A nanobody against a Clostridium YmaF family protein

The surface we are covering on this YmaF family protein from Clostridium is mostly beta strand, with some adjoining loop. It offers aromatic rings, a few aliphatic side chains and scattered charges. Our binder is a 115-residue nanobody.

The target sequence: MEKHSHAYSGSTTYNDGHIHHYGGVTAKAKSGVPHCHYMEGTTTYYEDHEHEYCTKTGPVIMLPNGLHYHYFETRVKLADGHIHYISGFTSAD

The starting nanobody: QVQLVESGGGLVQAGGSLRLSCAASGFTVSDFAMYWYRQAPGKEREWVAAIYSRIDKTEYADSVKGRFTISRDNAKNTVYLQMNSLKPEDTAVYYCYVYIDEDYWGQGTQVTVSA

Numbering runs sequentially along each chain, without an antibody scheme, and mutations always belong to the binder. Every structure and binding effect here is a model's prediction, not an experimental finding. We compare each variant with the current lead, initially the starting nanobody.

1. Basically, Y99S pushes predicted binding sharply downward. In CDR3, Tyr99 lies against the target's Tyr38, Thr55 and Lys56. Serine makes hydrogen bonds to the latter two but loses Tyr38, and the binder shifts, letting go of target Phe89. Those new bonds apparently cannot replace a broad ring.

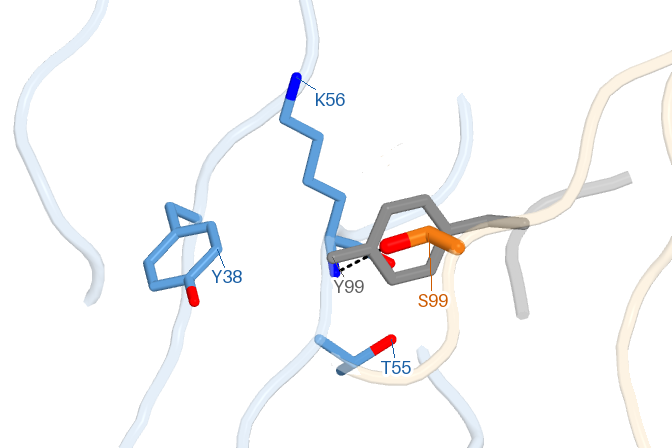
Y99S beside target Tyr38, Thr55 and Lys56, with the old side chain gray, the new one orange and target residues blue. In every panel, a dashed line is a polar contact in that particular model; some don't hold up in repeat predictions, and the text doesn't count them.

2. The A33V variant's affinity is estimated to be far below that of the current lead. Ala33, in CDR1, touches target Glu73 and hydrogen-bonds to it through the backbone. Valine keeps the touch but loses the bond, perhaps because its branched side chain crowds a close approach.

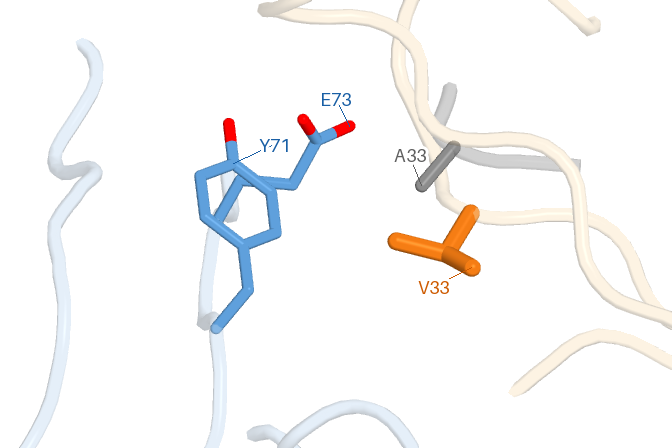
A33V with target Tyr71 and Glu73.

3. In the model, Y52L renders the binder no more or less sticky. Like the tyrosine, leucine at this CDR2 position rests against target Tyr71 and Phe89, and neighboring contacts rearrange a little. A sizable hydrophobic group seems sufficient here, but with no gain we keep tyrosine.

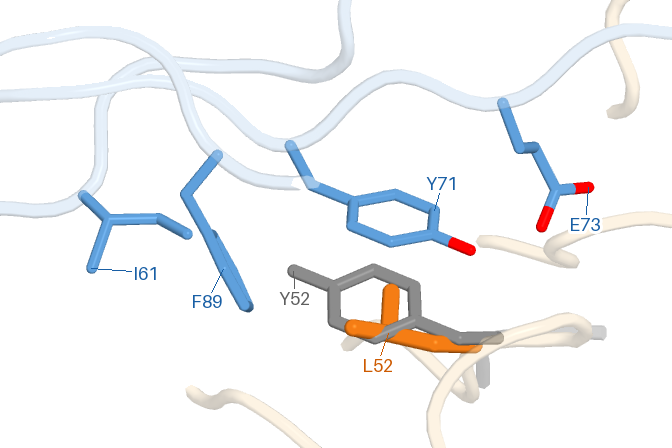
Y52L among target Ile61, Tyr71, Glu73 and Phe89.

4. The Y52D variant, modelled with the target, is seemingly a much weaker binder. Where tyrosine meets the target's Tyr71 and Phe89, aspartate yields no dependable placement of the nanobody. A short, charged group plausibly suits those rings poorly, especially with target Glu73 nearby.

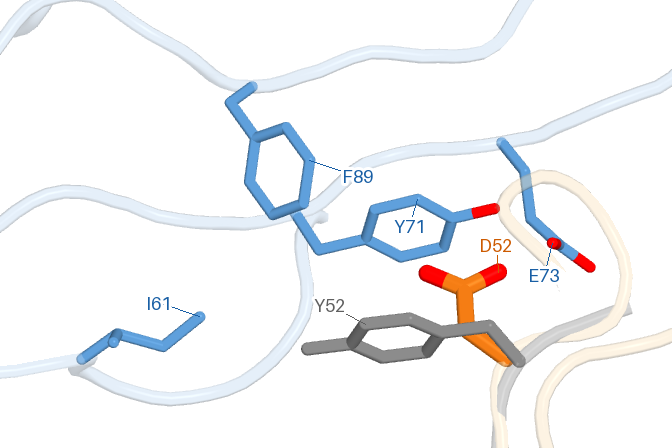
Y52D laid onto the earlier design's pose, near target Tyr71, Glu73 and Phe89.

5. Here's my read on the prediction for Y97E: probably no real difference. This CDR3 position exchanges a hydrogen bond to target Lys56 for a salt bridge. The binder gains contacts with target Cys54 and Arg75 but loses some with Pro59 and Phe89, so the changes may cancel. Tyr97 stays.

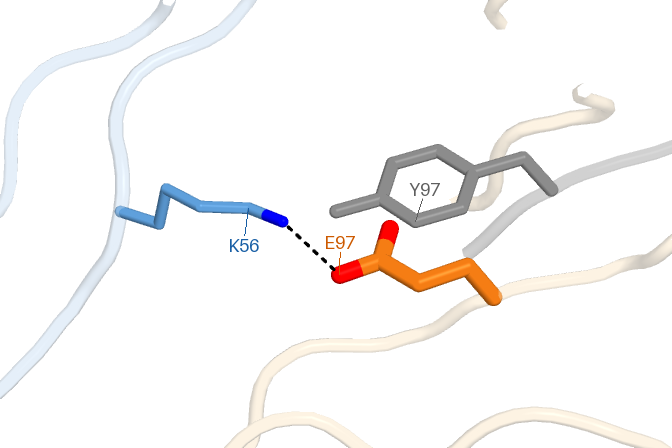
Y97E facing target Lys56.

6. Basically, Y35E/Y99F pushes computed binding steeply downward. Tyr35 in CDR1 normally covers the target's Gly58 and Pro59, and Tyr99 its Tyr38, Thr55 and Lys56. Now the model cannot settle on a complex. Trading a ring for a charge looks more drastic than removing a hydroxyl, but we cannot separate the two.

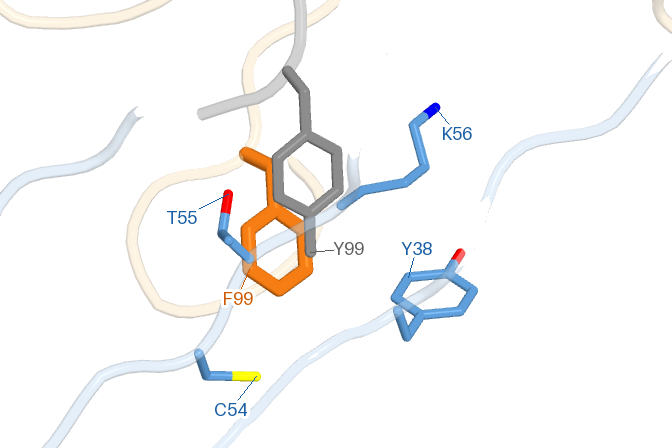
The Y99F mutation with target Tyr38, Cys54, Thr55 and Lys56.

7. The Y52K variant's affinity is estimated to be much lower than the current lead's. With lysine replacing the ring against target Tyr71 and Phe89, no reliable arrangement emerges. Both signs of charge fare badly while leucine is tolerated, which suggests a need for nonpolar contact.

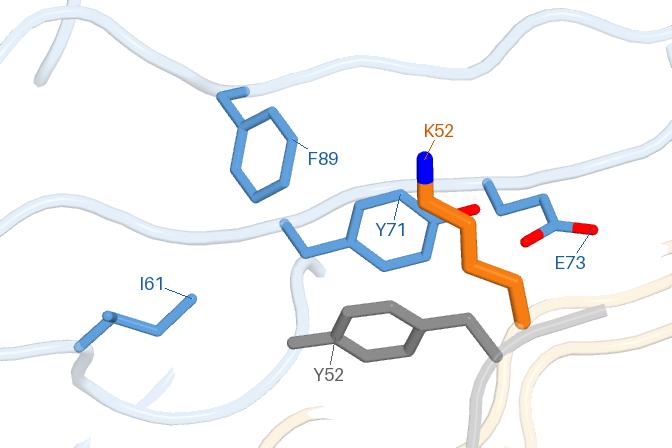
Y52K with target Ile61, Tyr71, Glu73 and Phe89.

8. In the model, I55W/D101F renders the binder stickier. In CDR2, tryptophan keeps isoleucine's contacts with target Tyr71 and Phe89, reaches Ile61, and adds a backbone hydrogen bond to Tyr71. In CDR3, Asp101 only grazes target Cys54, whereas phenylalanine leans on target Lys77. Both rings plausibly bury more surface, though neither can take the credit alone. This becomes the current lead.

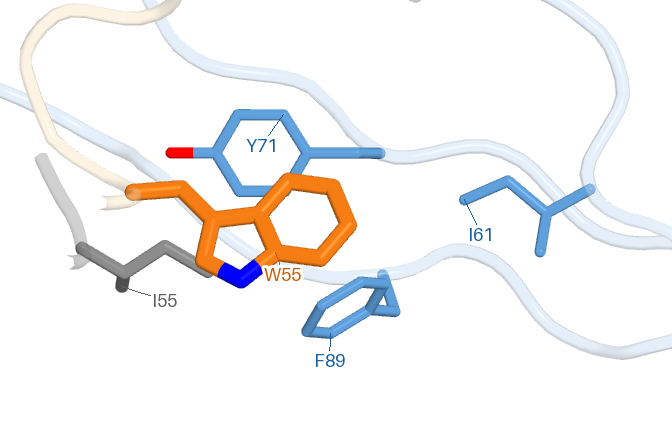
The I55W mutation against target Ile61, Tyr71 and Phe89.

9. The Y35R variant, modelled in complex, is seemingly a far weaker binder. Tyr35 now rests on target Gly58, and arginine leaves the docking uncertain. Glycine exposes backbone that a flat ring can cover, while a positive charge may sit badly near target Lys56.

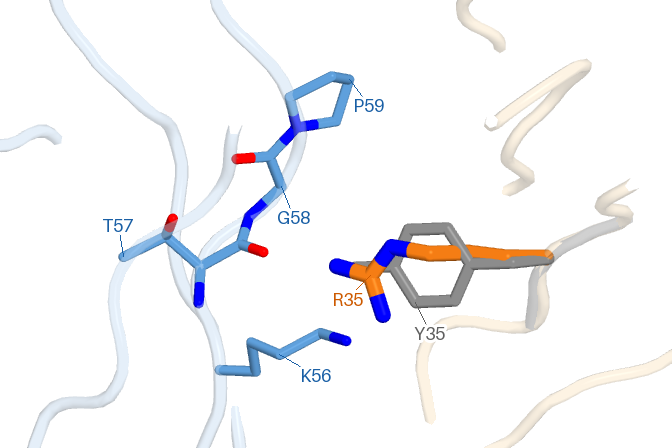
Y35R laid onto the earlier design's pose, along target Lys56, Thr57, Gly58 and Pro59.

10. My read on D31S/E59H: probably a large loss in predicted affinity. Asp31 in CDR1 brushes target Arg75 and Tyr85, and serine brushes only Tyr85. Histidine in CDR2 touches target Ile61, as glutamate does, but the binder's Trp55 loses both Ile61 and its backbone bond to target Tyr71. That disturbance may matter, though either mutation could be responsible.

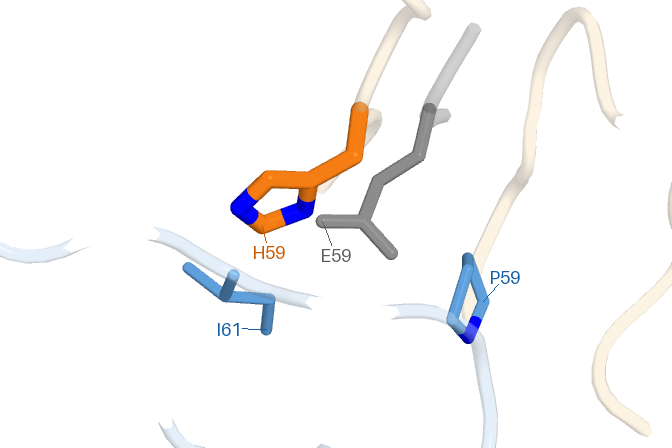
The E59H mutation near target Pro59 and Ile61.

11. Basically, E59Q pushes predicted binding upward. The side chain moves from target Ile61 to Pro59, and a neutral amide may be easier to accommodate on this nonpolar patch. Elsewhere, binder Asp31 gains a hydrogen bond to target Tyr85, and binder Arg54 a backbone bond to target Tyr71. We carry Gln59 forward.

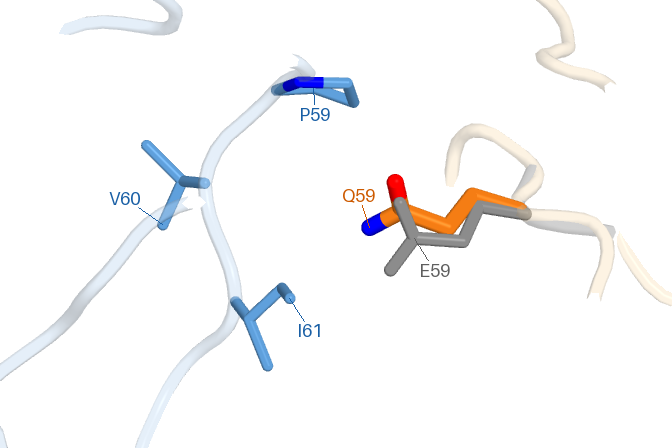
E59Q beside target Pro59, Val60 and Ile61.

12. The Y52A variant's affinity is estimated to fall far short of the current lead's. Tyr52 now lies against target Tyr71 and Glu73, and with only a methyl group there, the model finds no convincing complex. Being nonpolar is apparently not enough without bulk.

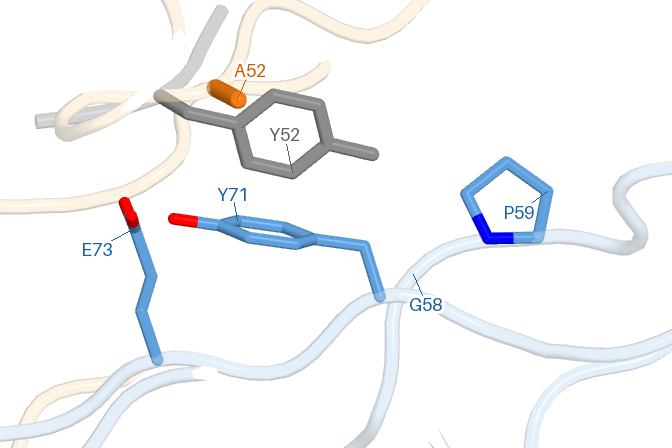
Y52A with target Gly58, Pro59, Tyr71 and Glu73.

13. In the model, Y52N/R54V renders the binder much less sticky. Asparagine removes the ring against target Tyr71 and Glu73, while valine removes a long CDR2 side chain spanning target Glu73, Tyr85 and Ser87. No trustworthy placement results. Given the earlier mutations at position 52, asparagine might be enough to explain this, so Arg54's own contribution remains unknown.

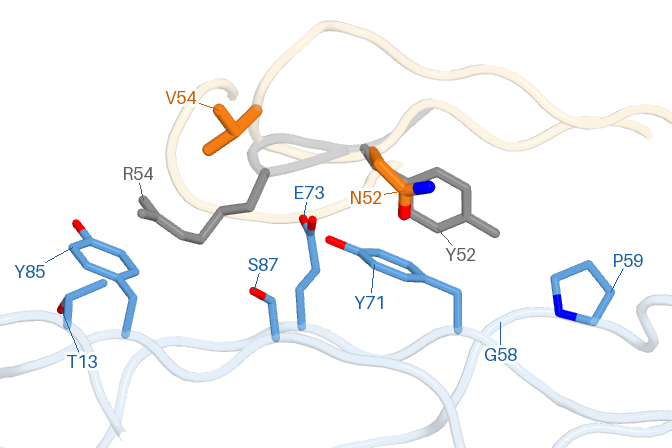
Y52N/R54V laid onto the earlier design's pose, near target Tyr71, Glu73, Tyr85 and Ser87.

14. The Y97N variant, modelled with the target, is seemingly a stronger binder. Asparagine gives up tyrosine's packing against target Lys56 but still hydrogen-bonds to it. Binder Tyr35 now touches that lysine, and framework Tyr37 hydrogen-bonds to it. Since glutamate brings no gain, a compact neutral partner may best leave room for these neighbors. Binder Ala33 and Ser53 each lose a bond to target Glu73, so those bonds look dispensable here. This is now the current lead.

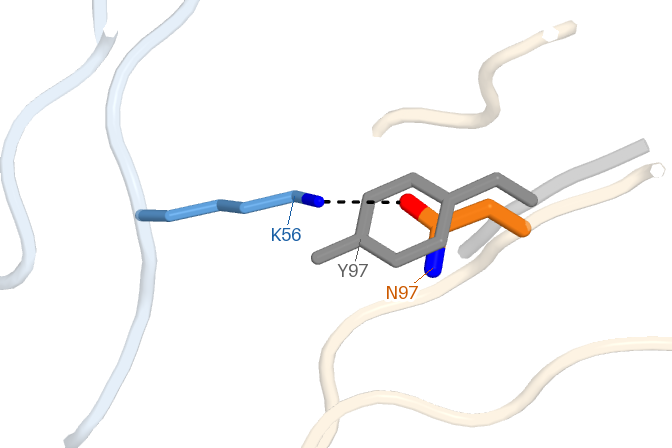
Y97N facing target Lys56.

15. Here's my read on Y99I: probably a loss in modelled affinity. Isoleucine keeps tyrosine's contacts with target Thr55 and Lys56 but misses Tyr38 and Cys54. The lost bonds to target Glu73 return without making up the difference. As with serine, the problem seems to be reach, so Tyr99 stays.

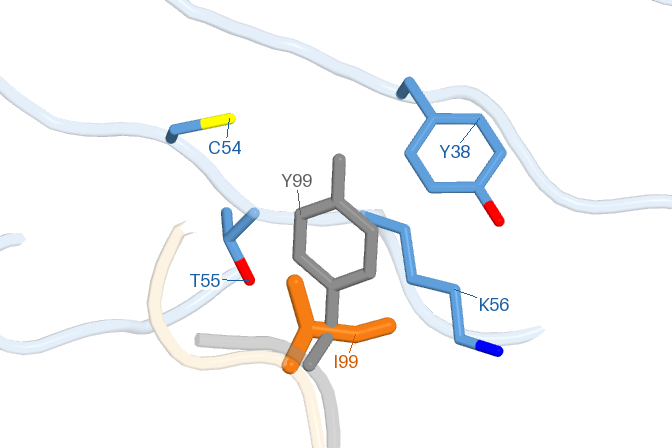
Y99I with target Tyr38, Cys54, Thr55 and Lys56.

16. Basically, F32L pushes computed binding downward. Phe32 in CDR1 lies against target Arg75, a favorable pairing of ring and cation, whereas leucine only skims Arg75 and Glu73. Binder Asp31 also loses its salt bridge to Arg75 and its hold on target Tyr85, although the Glu73 bonds again return. The ring may help position its neighbor, and we keep it.

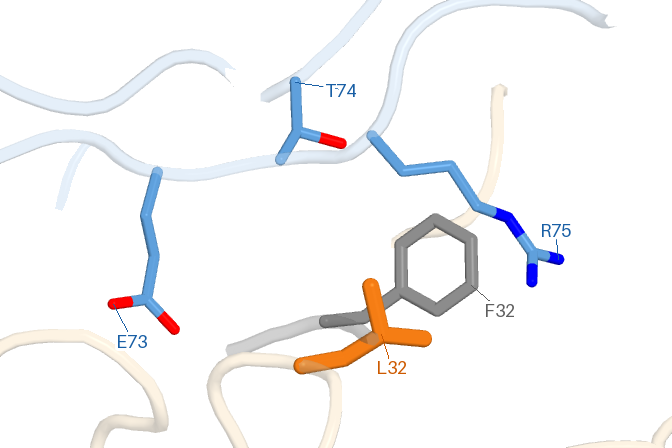
F32L near target Glu73, Thr74 and Arg75.

The best design overall is therefore the lead from variant 14, carrying I55W/E59Q/Y97N/D101F. It is predicted to bind far better than the start, with a confidently modelled interface.

Its sequence: QVQLVESGGGLVQAGGSLRLSCAASGFTVSDFAMYWYRQAPGKEREWVAAIYSRWDKTQYADSVKGRFTISRDNAKNTVYLQMNSLKPEDTAVYYCNVYIFEDYWGQGTQVTVSA

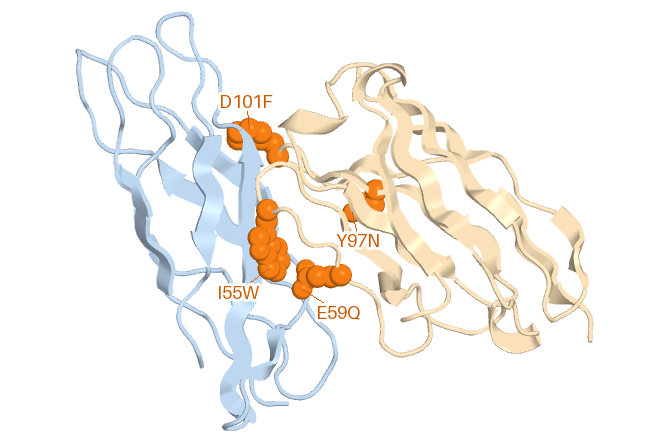
The final complex, with the target pale blue, the binder pale orange and the I55W/E59Q/Y97N/D101F side chains as orange spheres.

So what does this target want? The predictions favor broad side chains across its strands. At binder position 52, that means tyrosine, or a large hydrophobe such as leucine, against target Tyr71. They favor aromatic rings at 99, reaching target Tyr38, at 35, over target Gly58, and at 32, against target Arg75. Trp55 and Phe101 are favored as a pair, the first covering target Ile61, Tyr71 and Phe89, the second Tyr53, Cys54 and Lys77.

Among polar groups, the predictions favor neutral amides: Gln59 beside target Pro59, and Asn97 at target Lys56, which binder Tyr37 and Asp103 also engage. The modelled interface further includes Asp31's salt bridge to target Arg75, and backbone bonds from binder Ser53 and Arg54 to the target's Tyr71–Glu73 stretch, though no variant tests those residues alone.

They argue against a charged or tiny residue at 52, a charge at 35, valine at 33, and smaller, nonaromatic replacements at 32 or 99. On this surface, an extra hydrogen bond or salt bridge does not by itself promise better predicted binding.